# An antibody Fv against DNA gyrase subunit A

The target is DNA gyrase subunit A from *Aeromicrobium duanguangcaii*, possibly a single domain of it: MRRHREPSHAEMLAQATDRLHIMQALDSALERWPEVSALAWEAESTEEFITQLGELLGIDETQATAVADLQLRRIPREQRAWIRAQVDEIKVELAHLRSTDPT

The starting antibody Fv has these variable domains: VH: QVQLVQSGAEVKKPGSSVKVSCKASGGKISRGRIGWVRQAPGQGLEWVGSVLVVLGKANYARKFQGRVTITADKSSNIAYMELTSLRFEDTAVYYCARRERLYDPGEERPLKFGMAVWGQGTTVTVSS VL: QSALTQPPSASGSPGQSVTISCTGTYNDIGDDSSVSWYQQHAGKVPKLMIFEDSNRPSGVPDRFSGSKSGNTASLTVSGLQAEDEADYYCSSFINKKKIEVFGGGTKLTVL

This is the structural model for those sequences.
Amino acid sequence: MRRHREPSHAEMLAQATDRLHIMQALDSALERWPEVSALAWEAESTEEFITQLGELLGIDETQATAVADLQLRRIPREQRAWIRAQVDEIKVELAHLRSTDPT
Amino acid sequence: QVQLVQSGAEVKKPGSSVKVSCKASGGKISRGRIGWVRQAPGQGLEWVGSVLVVLGKANYARKFQGRVTITADKSSNIAYMELTSLRFEDTAVYYCARRERLYDPGEERPLKFGMAVWGQGTTVTVSS
Amino acid sequence: QSALTQPPSASGSPGQSVTISCTGTYNDIGDDSSVSWYQQHAGKVPKLMIFEDSNRPSGVPDRFSGSKSGNTASLTVSGLQAEDEADYYCSSFINKKKIEVFGGGTKLTVL
């Protein structure tokens, strides 16, 4: 069986981009949690909630689904700060990947 | 299909107020953002403001800040726009419109939005 | 002053294509905005022709197309027909602020 290889530069760039896409939406939702929780409470279905999240936060369906899957344990101040720090780390990673030797 | 039906024409004096209603039928008014757009005679469209009905949160054009209040009553399925301290230049047709999720043919479950449903308009005339 | 600039008029002959521009500042048309186009016949309510820069609602012919590049949005009407004669407005919805701005409108004449 062939050994699992390390990701290429292009794959690392795509993976970091995808992670940032999701994490930015989570960060945005946590920053506006009272509004997000009100949408969840008033919605008649998960589909409606995801639709209204998209409109409220200006995010796509993949992002809105990730927001809908947030655990309540991510709401406390320490956890919000941790999410924000992850966003900042991924931005640094992307800047580095973009500045290094793309094939 | 959602339809928006607006209240009738109004004639008002300068300095007074007007409150225009916008009733949804065939759907809930709380399922979107209700915008208000006006058009003075012979002029273009001008955005006044909107309300995200579920949250009761309104946003207004800077020009109208302090004179306009946009609200909605989920139970009666009606949105309102109230404009105070009326001036002659406030003479216009006032439209309500619902910003809602829309589909482009061929796209599966897009999360995109536009003001596709418009009321018939309410003429407000400000004259002495 | 209008936030979005459109030409006051445009024209074309039946079967031709016409493009109407809509230009704003970066704050009005850019990455955080959603451009729409509306058709309005005389005495009628506006009809949404394009949403989110380039999407057509159900029932709008595919000869209507929209695009956005930099701070300029464009509506292209191909295969012009007499019924396309109307006023056309662009608008930009600024997602972070939840505010909307309109262009001054373009009177499209079919020659």
């Amino acid at each position: 069986m062939r050994r699992h290889r390390e990701p290429s530069h292009a794959e690392m760039l795509a993976q970091a981009t995808d992670r940032l896409h999701i994490m930015q939406a989570l960060d945005s939702a946590l920053e506006r949690w009272p509004e997000v929780s009100a949408l969840a409470w008033e919605a008649e279905s998960t589909e409606e909630f995801i639709t209204q999240l998209g409109e409220l936060l200006g995010i796509d369906e993949t992002q809105a689904t990730a927001v809908a899957d947030l655990q309540l344990r991510r709401i406390p101040r320490e956890q919000r700060a941790w999410i924000r720090a992850q966003v900042d780390e991924i931005k640094v990673e992307l800047a580095h990947l973009r500045s290094t030797d793309p094939t | 299909q959602v339809q928006l039906v607006q209240s009738g024409a109004e004639v008002k004096k300068p300095g007074s107020s007007v409150k225009v209603s916008c009733k949804a039928s065939g759907g809930k008014i709380s399922r979107g953002r209700i915008g208000w757009v006006r058009q003075a005679p012979g002029q273009g469209l001008e955005w006044v403001g909107s309300v995200l009905v579920v949250l009761g949160k309104a946003n207004y054009a800077r020009k109208f800040q302090g004179r306009v209040t946009i609200t909605a009553d989920k139970s009666s399925n009606i949105a309102y726009m109230e404009l105070t301290s009326l001036r002659f230049e406030d003479t216009a047709v006032y439209y309500c419109a619902r910003r809602e999720r829309l589909y482009d043919p061929g796209e599966e479950r897009p999360l995109k939005f536009g003001m596709a449903v418009w009321g018939q308009g309410t003429t407000v005339t400000v004259s002495s | 002053q209008s936030a979005l600039t459109q030409p006051p008029s445009a024209s074309g002959s039946p079967g031709q294509s016409v493009t109407i521009s809509c230009t704003g500042t970066y704050n009005d048309i850019g990455d955080d905005s959603s451009v729409s186009w509306y058709q309005q016949h005389a005495g009628k309510v506006p009809k949404l022709m394009i949403f989110e820069d380039s999407n057509r609602p159900s029932g709008v012919p595919d000869r209507f197309s929209g695009s956005k590049s930099g701070n300029t949005a464009s509506l292209t009407v191909s295969g012009l027909q007499a019924e396309d004669e109307a006023d056309y407005y662009c608008s930009s919805f600024i997602n972070k602020k939840k505010i909307e701005v309109f262009g001054g409108g373009t009177k499209l004449t079919v020659l």

The site is largely helical and acidic, with glutamates at target positions 35, 42, 44, 48, 55 and 61 and a hydrophobic spot around Ala38 and Leu39. Antibody residues are marked VH or VL and numbered sequentially along each chain; unmarked residues belong to the target. Every structure and effect described here is computed, and none rests on a binding measurement. Each mutant is built from, and compared with, the incumbent, the best design so far.

## CDR-H1 and the CDR3 loops

VH Arg33→Lys has a strongly negative predicted effect. The arginine, in CDR-H1, forms a salt bridge with Glu55, whereas the mutant cannot be placed reliably on the target. Lysine keeps the charge, so the longer reach or forked hydrogen bonding of the guanidinium group probably matters. The starting design remains the incumbent.

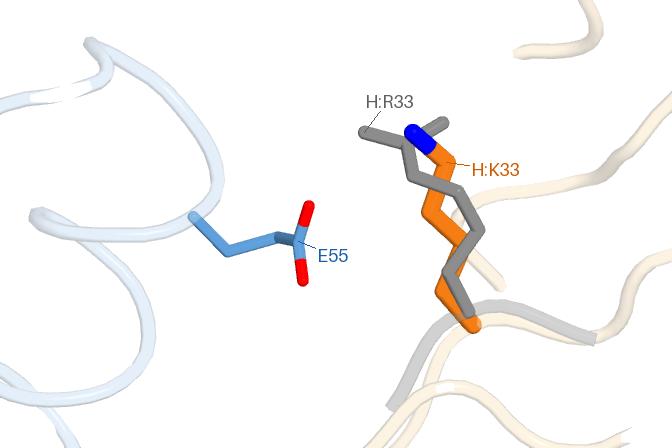
VH Arg33→Lys beside Glu55, with the old side chain gray, the new one orange and the target blue. Each close-up shows one of several predicted models, with close polar atoms joined by dashes; the description keeps to bonds found in a majority of the models.

VH Arg109→Asn/VL Lys98→Tyr is a better predicted binder. In CDR-H3, VH Asn109 only grazes Glu61, with which the arginine made a salt bridge. In CDR-L3, the lysine hydrogen-bonded to the Glu55 backbone and lay against Leu56. The tyrosine still rests on Leu56, but hydrogen-bonds to that residue's backbone and to Arg32, and VL Lys96 gains contact with Leu57. A neutral hydroxyl plausibly suits the neighborhood of Arg32 better than a positive charge, although neither mutation can be credited alone. This mutant becomes the incumbent.

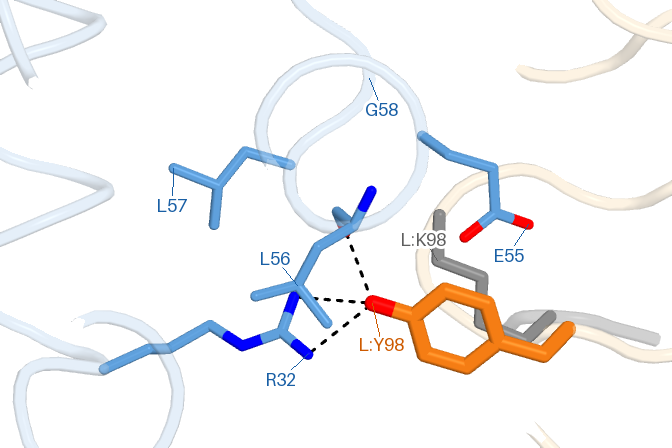
VL Lys98→Tyr with Arg32 and the target stretch from Glu55 to Gly58.

Predicted affinity is much lower for VH Ser30→Lys. The CDR-H1 serine makes a backbone hydrogen bond with Gln52, and with lysine no dependable complex emerges. Despite the glutamates nearby, a long side chain may not fit where the loop approaches so closely.

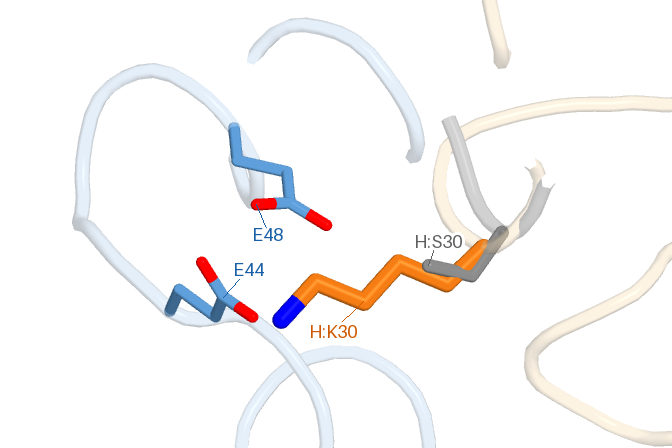
VH Ser30→Lys, overlaid on the incumbent's pose, with Glu44 and Glu48.

## CDR-H3 near Glu61

VH Leu111→Phe is strongly disfavored by the calculation. Leucine nestles against Thr51, Asp60 and Glu61, but the mutant's binding mode is uncertain. Both side chains are hydrophobic, which suggests a problem of shape: a broad, rigid ring may not settle where a branched aliphatic group does.

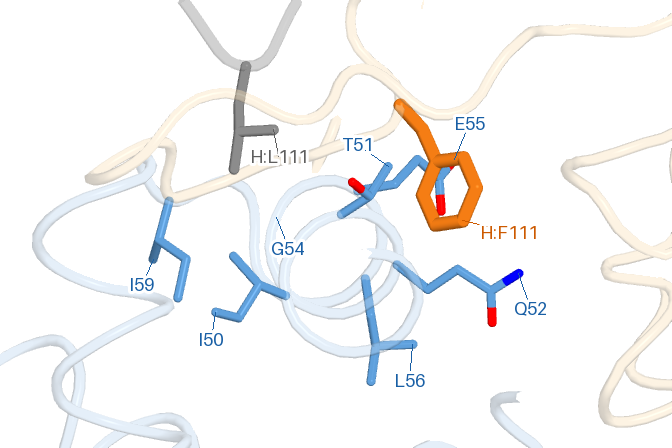
VH Leu111→Phe, overlaid on the incumbent's pose, with target residues including Thr51, Gly54 and Ile59.

VH Asn109→Tyr is a much poorer predicted binder. Like asparagine, tyrosine only brushes Glu61, so its extra bulk adds no useful contact. VL Lys96 also parts from Leu57, but these modest changes do not explain so large a drop.

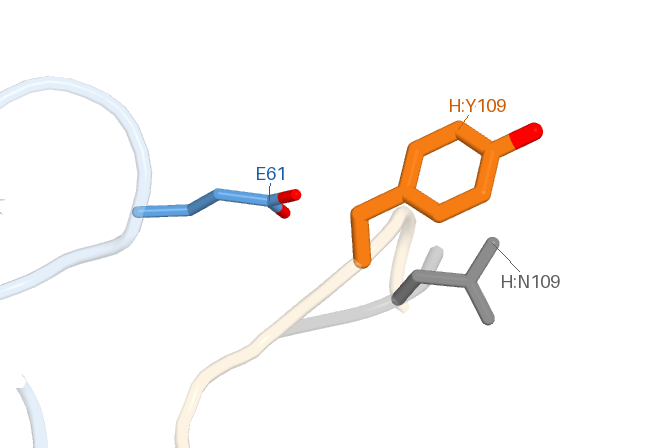
VH Asn109→Tyr beside Glu61.

## CDR-L3 and its CDR-H3 partners

For VL Tyr98→Phe, the predicted effect is strongly negative. Tyrosine hydrogen-bonds to Arg32 and the Leu56 backbone, while the phenylalanine mutant has no well-defined placement. Only the hydroxyl has been removed, so this polar tip appears to be important, and the ring alone insufficient.

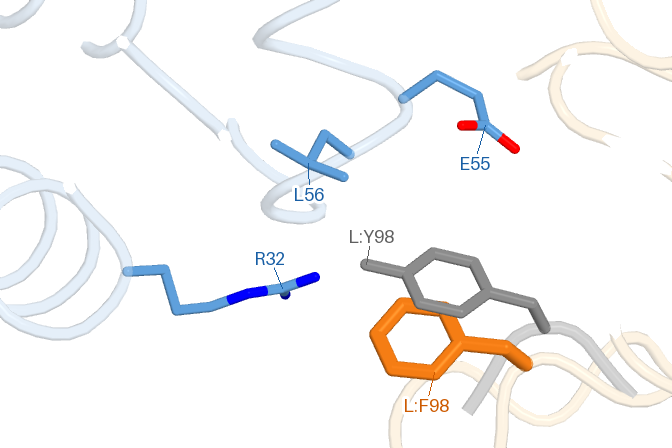
VL Tyr98→Phe, overlaid on the incumbent's pose, with Arg32, Glu55 and Leu56.

VL Tyr98→Ile also gives far lower predicted affinity, and the complex cannot be modelled with confidence. Isoleucine could in principle pack against Leu56, but its side chain cannot replace the tyrosine's hydrogen bonds. Hydrophobicity alone again seems inadequate.

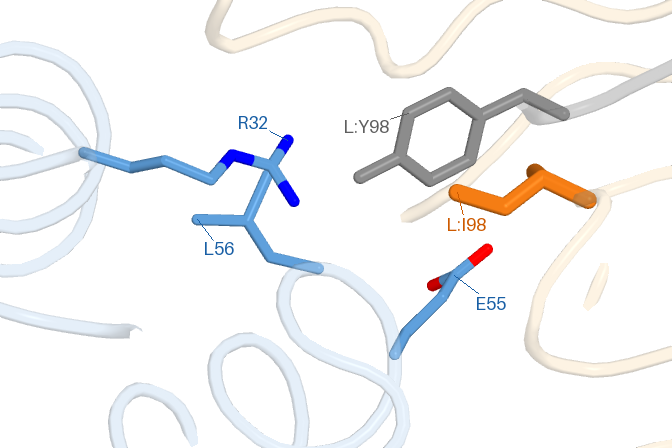
VL Tyr98→Ile with Arg32, Glu55 and Leu56.

The calculation heavily disfavors VH Leu111→Phe/VL Tyr98→Lys. The mutant replaces both the leucine that meets Thr51, Asp60 and Glu61 and the tyrosine that meets Arg32 and Leu56, and it yields no reliable complex. VH Phe111 is damaging by itself, so the cost of restoring the original lysine cannot be read from this result.

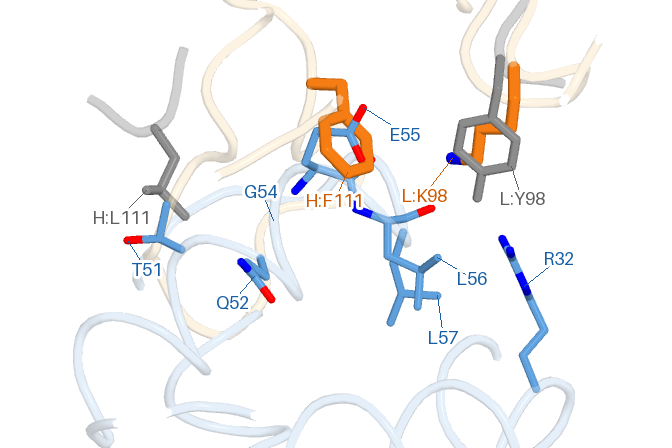
VH Leu111→Phe/VL Tyr98→Lys, overlaid on the incumbent's pose, with target residues including Arg32, Thr51 and Leu56.

VH Leu111→Phe/VL Tyr98→Pro is likewise a far poorer predicted binder, with no clear binding mode. Proline cannot supply the tyrosine's hydrogen bonds and may distort CDR-L3, but the phenylalanine in VH could account for the result unaided.

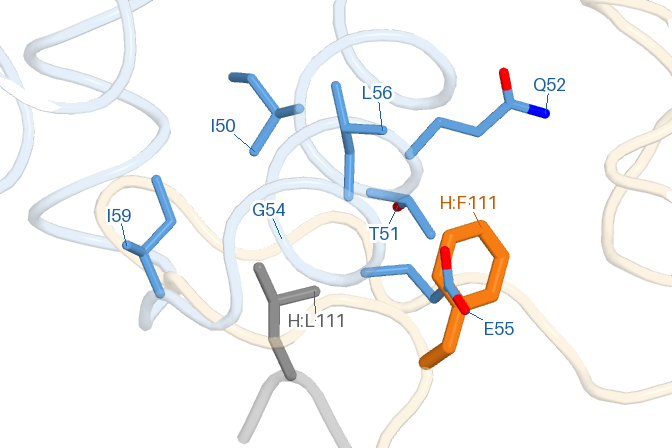
The VH Leu111→Phe mutation of this pair, overlaid on the incumbent's pose, near Thr51, Gly54 and Ile59.

VL Phe93→Asn lowers predicted affinity sharply. This CDR-L3 phenylalanine makes only glancing contact with Glu55, yet the mutant cannot be positioned with any certainty. Direct contacts do not explain this; perhaps a large side chain is needed to fill space or support the neighboring loops.

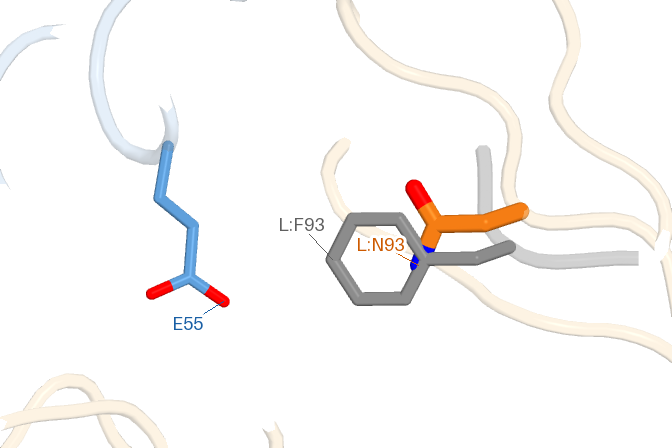
VL Phe93→Asn beside Glu55.

## The VH loops along the Thr51–Glu55 helix

The predicted effect of VH Leu111→His/VH Phe113→Tyr is strongly negative. In the incumbent, the leucine covers Thr51, Asp60 and Glu61, and the phenylalanine lies over Gly54 and Glu55; the mutant has no trustworthy placement. Glycine leaves a bare patch of helix that suits close nonpolar packing. Both replacements add polar atoms that may be costly to bury, though their effects cannot be separated.

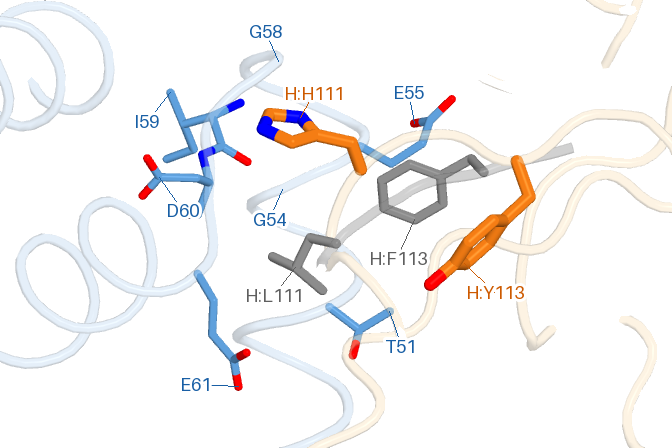
VH Leu111→His/VH Phe113→Tyr, overlaid on the incumbent's pose, with Thr51, Gly54, Glu55 and Gly58 to Glu61.

VH Arg99→Tyr/VH Phe113→Tyr is strongly disfavored by the calculation. The CDR-H3 arginine forms a salt bridge with Glu55, which neutral tyrosine cannot reproduce, and the ring over Gly54 acquires a hydroxyl. Either change might be why no convincing complex is found.

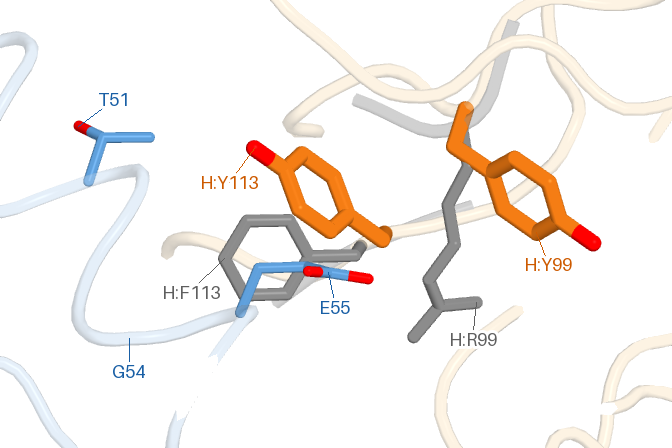
VH Arg99→Tyr/VH Phe113→Tyr, overlaid on the incumbent's pose, with Thr51, Gly54 and Glu55.

With VH Ser30→Asp/VH Leu111→Phe, predicted affinity is far lower. The serine's link to Gln52 and the leucine's packing give way to an uncertain binding mode. Aspartate might be repelled by this acidic surface, but VH Phe111 again obscures its partner's contribution.

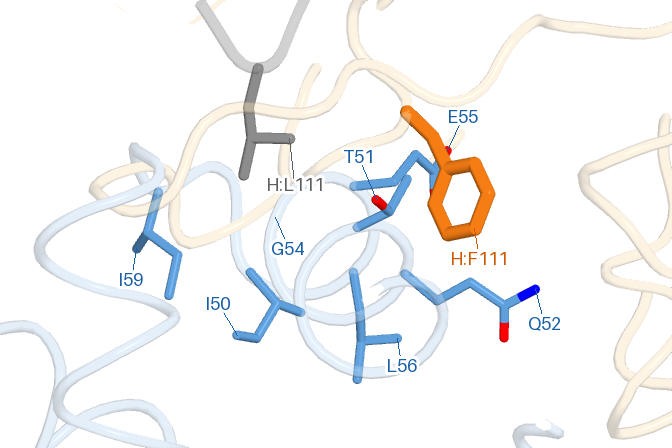
The VH Leu111→Phe mutation of this pair, overlaid on the incumbent's pose, near Ile50 to Gln52 and Gly54 to Leu56.

## The surroundings of Glu55

VH Arg99→His/VL Tyr98→His is a much poorer predicted binder and cannot be placed reliably. Histidine is shorter than either original residue and mostly uncharged at neutral pH. It probably substitutes poorly for the salt bridge to Glu55, the hydrogen bonds to Arg32 and Leu56, or both.

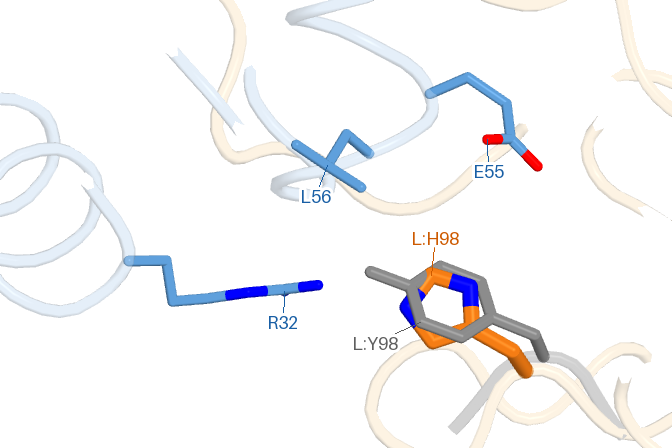
The VL Tyr98→His mutation of this pair, overlaid on the incumbent's pose, with Arg32, Glu55 and Leu56.

VL Phe93→Arg has a positive predicted effect. Where phenylalanine only skimmed Glu55, arginine forms a salt bridge with it, joining VH Arg33 and VH Arg99. It probably helps by keeping a large side chain here while complementing the target's charge. Elsewhere, VH Leu55 gains packing against Glu35, while packing is lost between VH Val54 and Gln52, VL Lys96 and Leu57, and VL Tyr98 and Leu56. Those lost contacts thus appear dispensable in this setting, and the mutant becomes the incumbent.

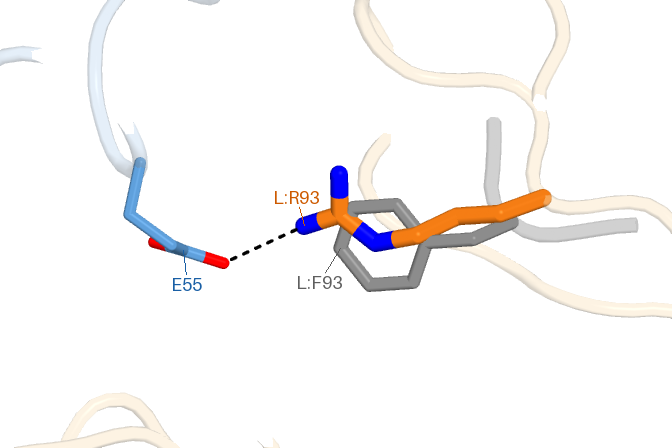
VL Phe93→Arg beside Glu55.

Predicted affinity falls steeply with VH Arg33→Asn/VL Arg93→Asn. Each arginine forms a salt bridge with Glu55, and short, neutral asparagine offers neither the charge nor the reach. No dependable complex results, in keeping with the earlier single mutants VH Lys33 and VL Asn93.

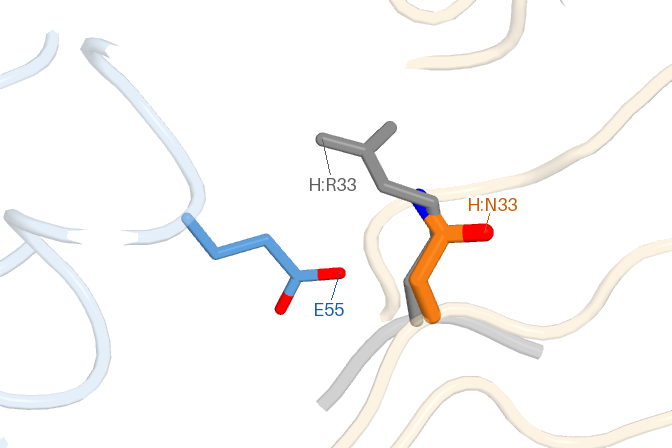
The VH Arg33→Asn mutation of this pair beside Glu55.

## CDR-H2 and CDR-H3

VH Val53→Pro/VH Pro110→Thr is favored by the calculation. Neither valine nor proline at VH 53, in CDR-H2, makes lasting contact with the target. In CDR-H3, VH Pro110 rests against Glu61, whereas threonine has no persistent contact. Meanwhile VH Arg33 adds packing against Glu55. The mutated residues' own contacts do not explain the gain. Because proline restricts the backbone, adding it to one loop and removing it from another may reposition their neighbors, but the two effects are not separable. Both mutations are carried forward.

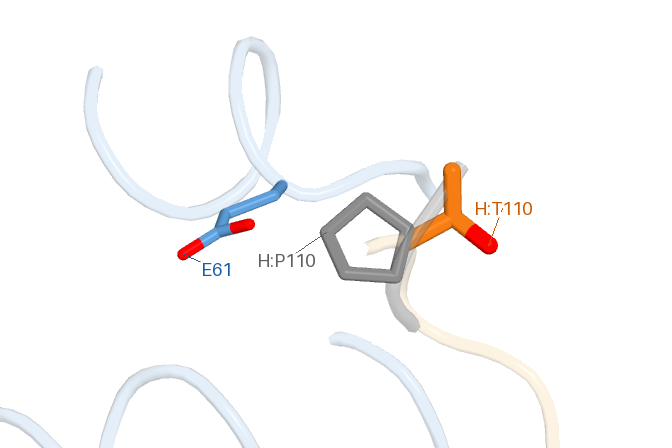
The VH Pro110→Thr mutation of this pair beside Glu61.

## What the target wants

That mutant is the best design overall, with a confidently modelled interface and much higher predicted affinity than the start. It carries VH Val53→Pro/VH Arg109→Asn/VH Pro110→Thr and VL Phe93→Arg/VL Lys98→Tyr.

Its sequences are: VH: QVQLVQSGAEVKKPGSSVKVSCKASGGKISRGRIGWVRQAPGQGLEWVGSVLPVLGKANYARKFQGRVTITADKSSNIAYMELTSLRFEDTAVYYCARRERLYDPGEENTLKFGMAVWGQGTTVTVSS VL: QSALTQPPSASGSPGQSVTISCTGTYNDIGDDSSVSWYQQHAGKVPKLMIFEDSNRPSGVPDRFSGSKSGNTASLTVSGLQAEDEADYYCSSRINKKYIEVFGGGTKLTVL

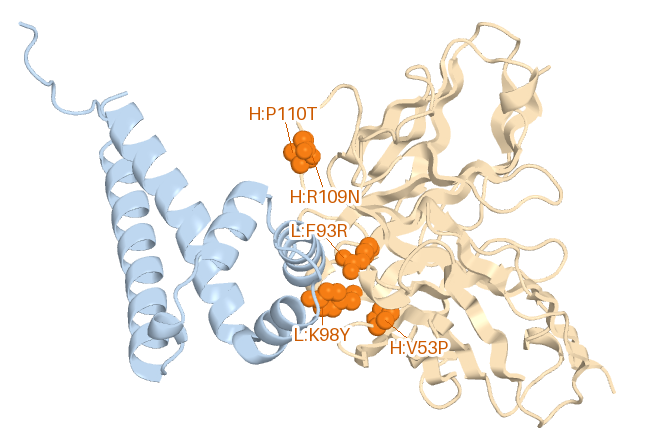
The final complex, with the target pale blue, the Fv pale orange and side chains that differ from the start as orange spheres.

The predictions favor arginines around Glu55, at VH 33, VH 99 and VL 93. Further salt bridges join VH Lys28 to Glu44, VH Lys57 to Glu35, VH Lys74 to Glu42 and VH Arg101 to Glu61, although these binder positions are not tested by mutation. Positive charge is not required everywhere: neutral asparagine is accepted at VH 109, and tyrosine is favored at VL 98, where it hydrogen-bonds to Arg32 and the Leu56 backbone.

For close packing, the predictions favor keeping leucine at VH 111 against Asp60 and Glu61, phenylalanine at VH 113 over Thr51, Gly54 and Glu55, and a small serine at VH 30 beside Gln52. The evidence for VH 113 comes only from double mutants. VH Val54 and VH Leu55, unchanged throughout, cover Leu39.

The calculations argue against rings at VH 111, tyrosine at VH 109, lysine at VH 30, asparagine at VL 93 and purely nonpolar side chains at VL 98. Even lysine for arginine at VH 33 is strongly disfavored, which suggests that this acidic site selects for side-chain geometry as well as charge.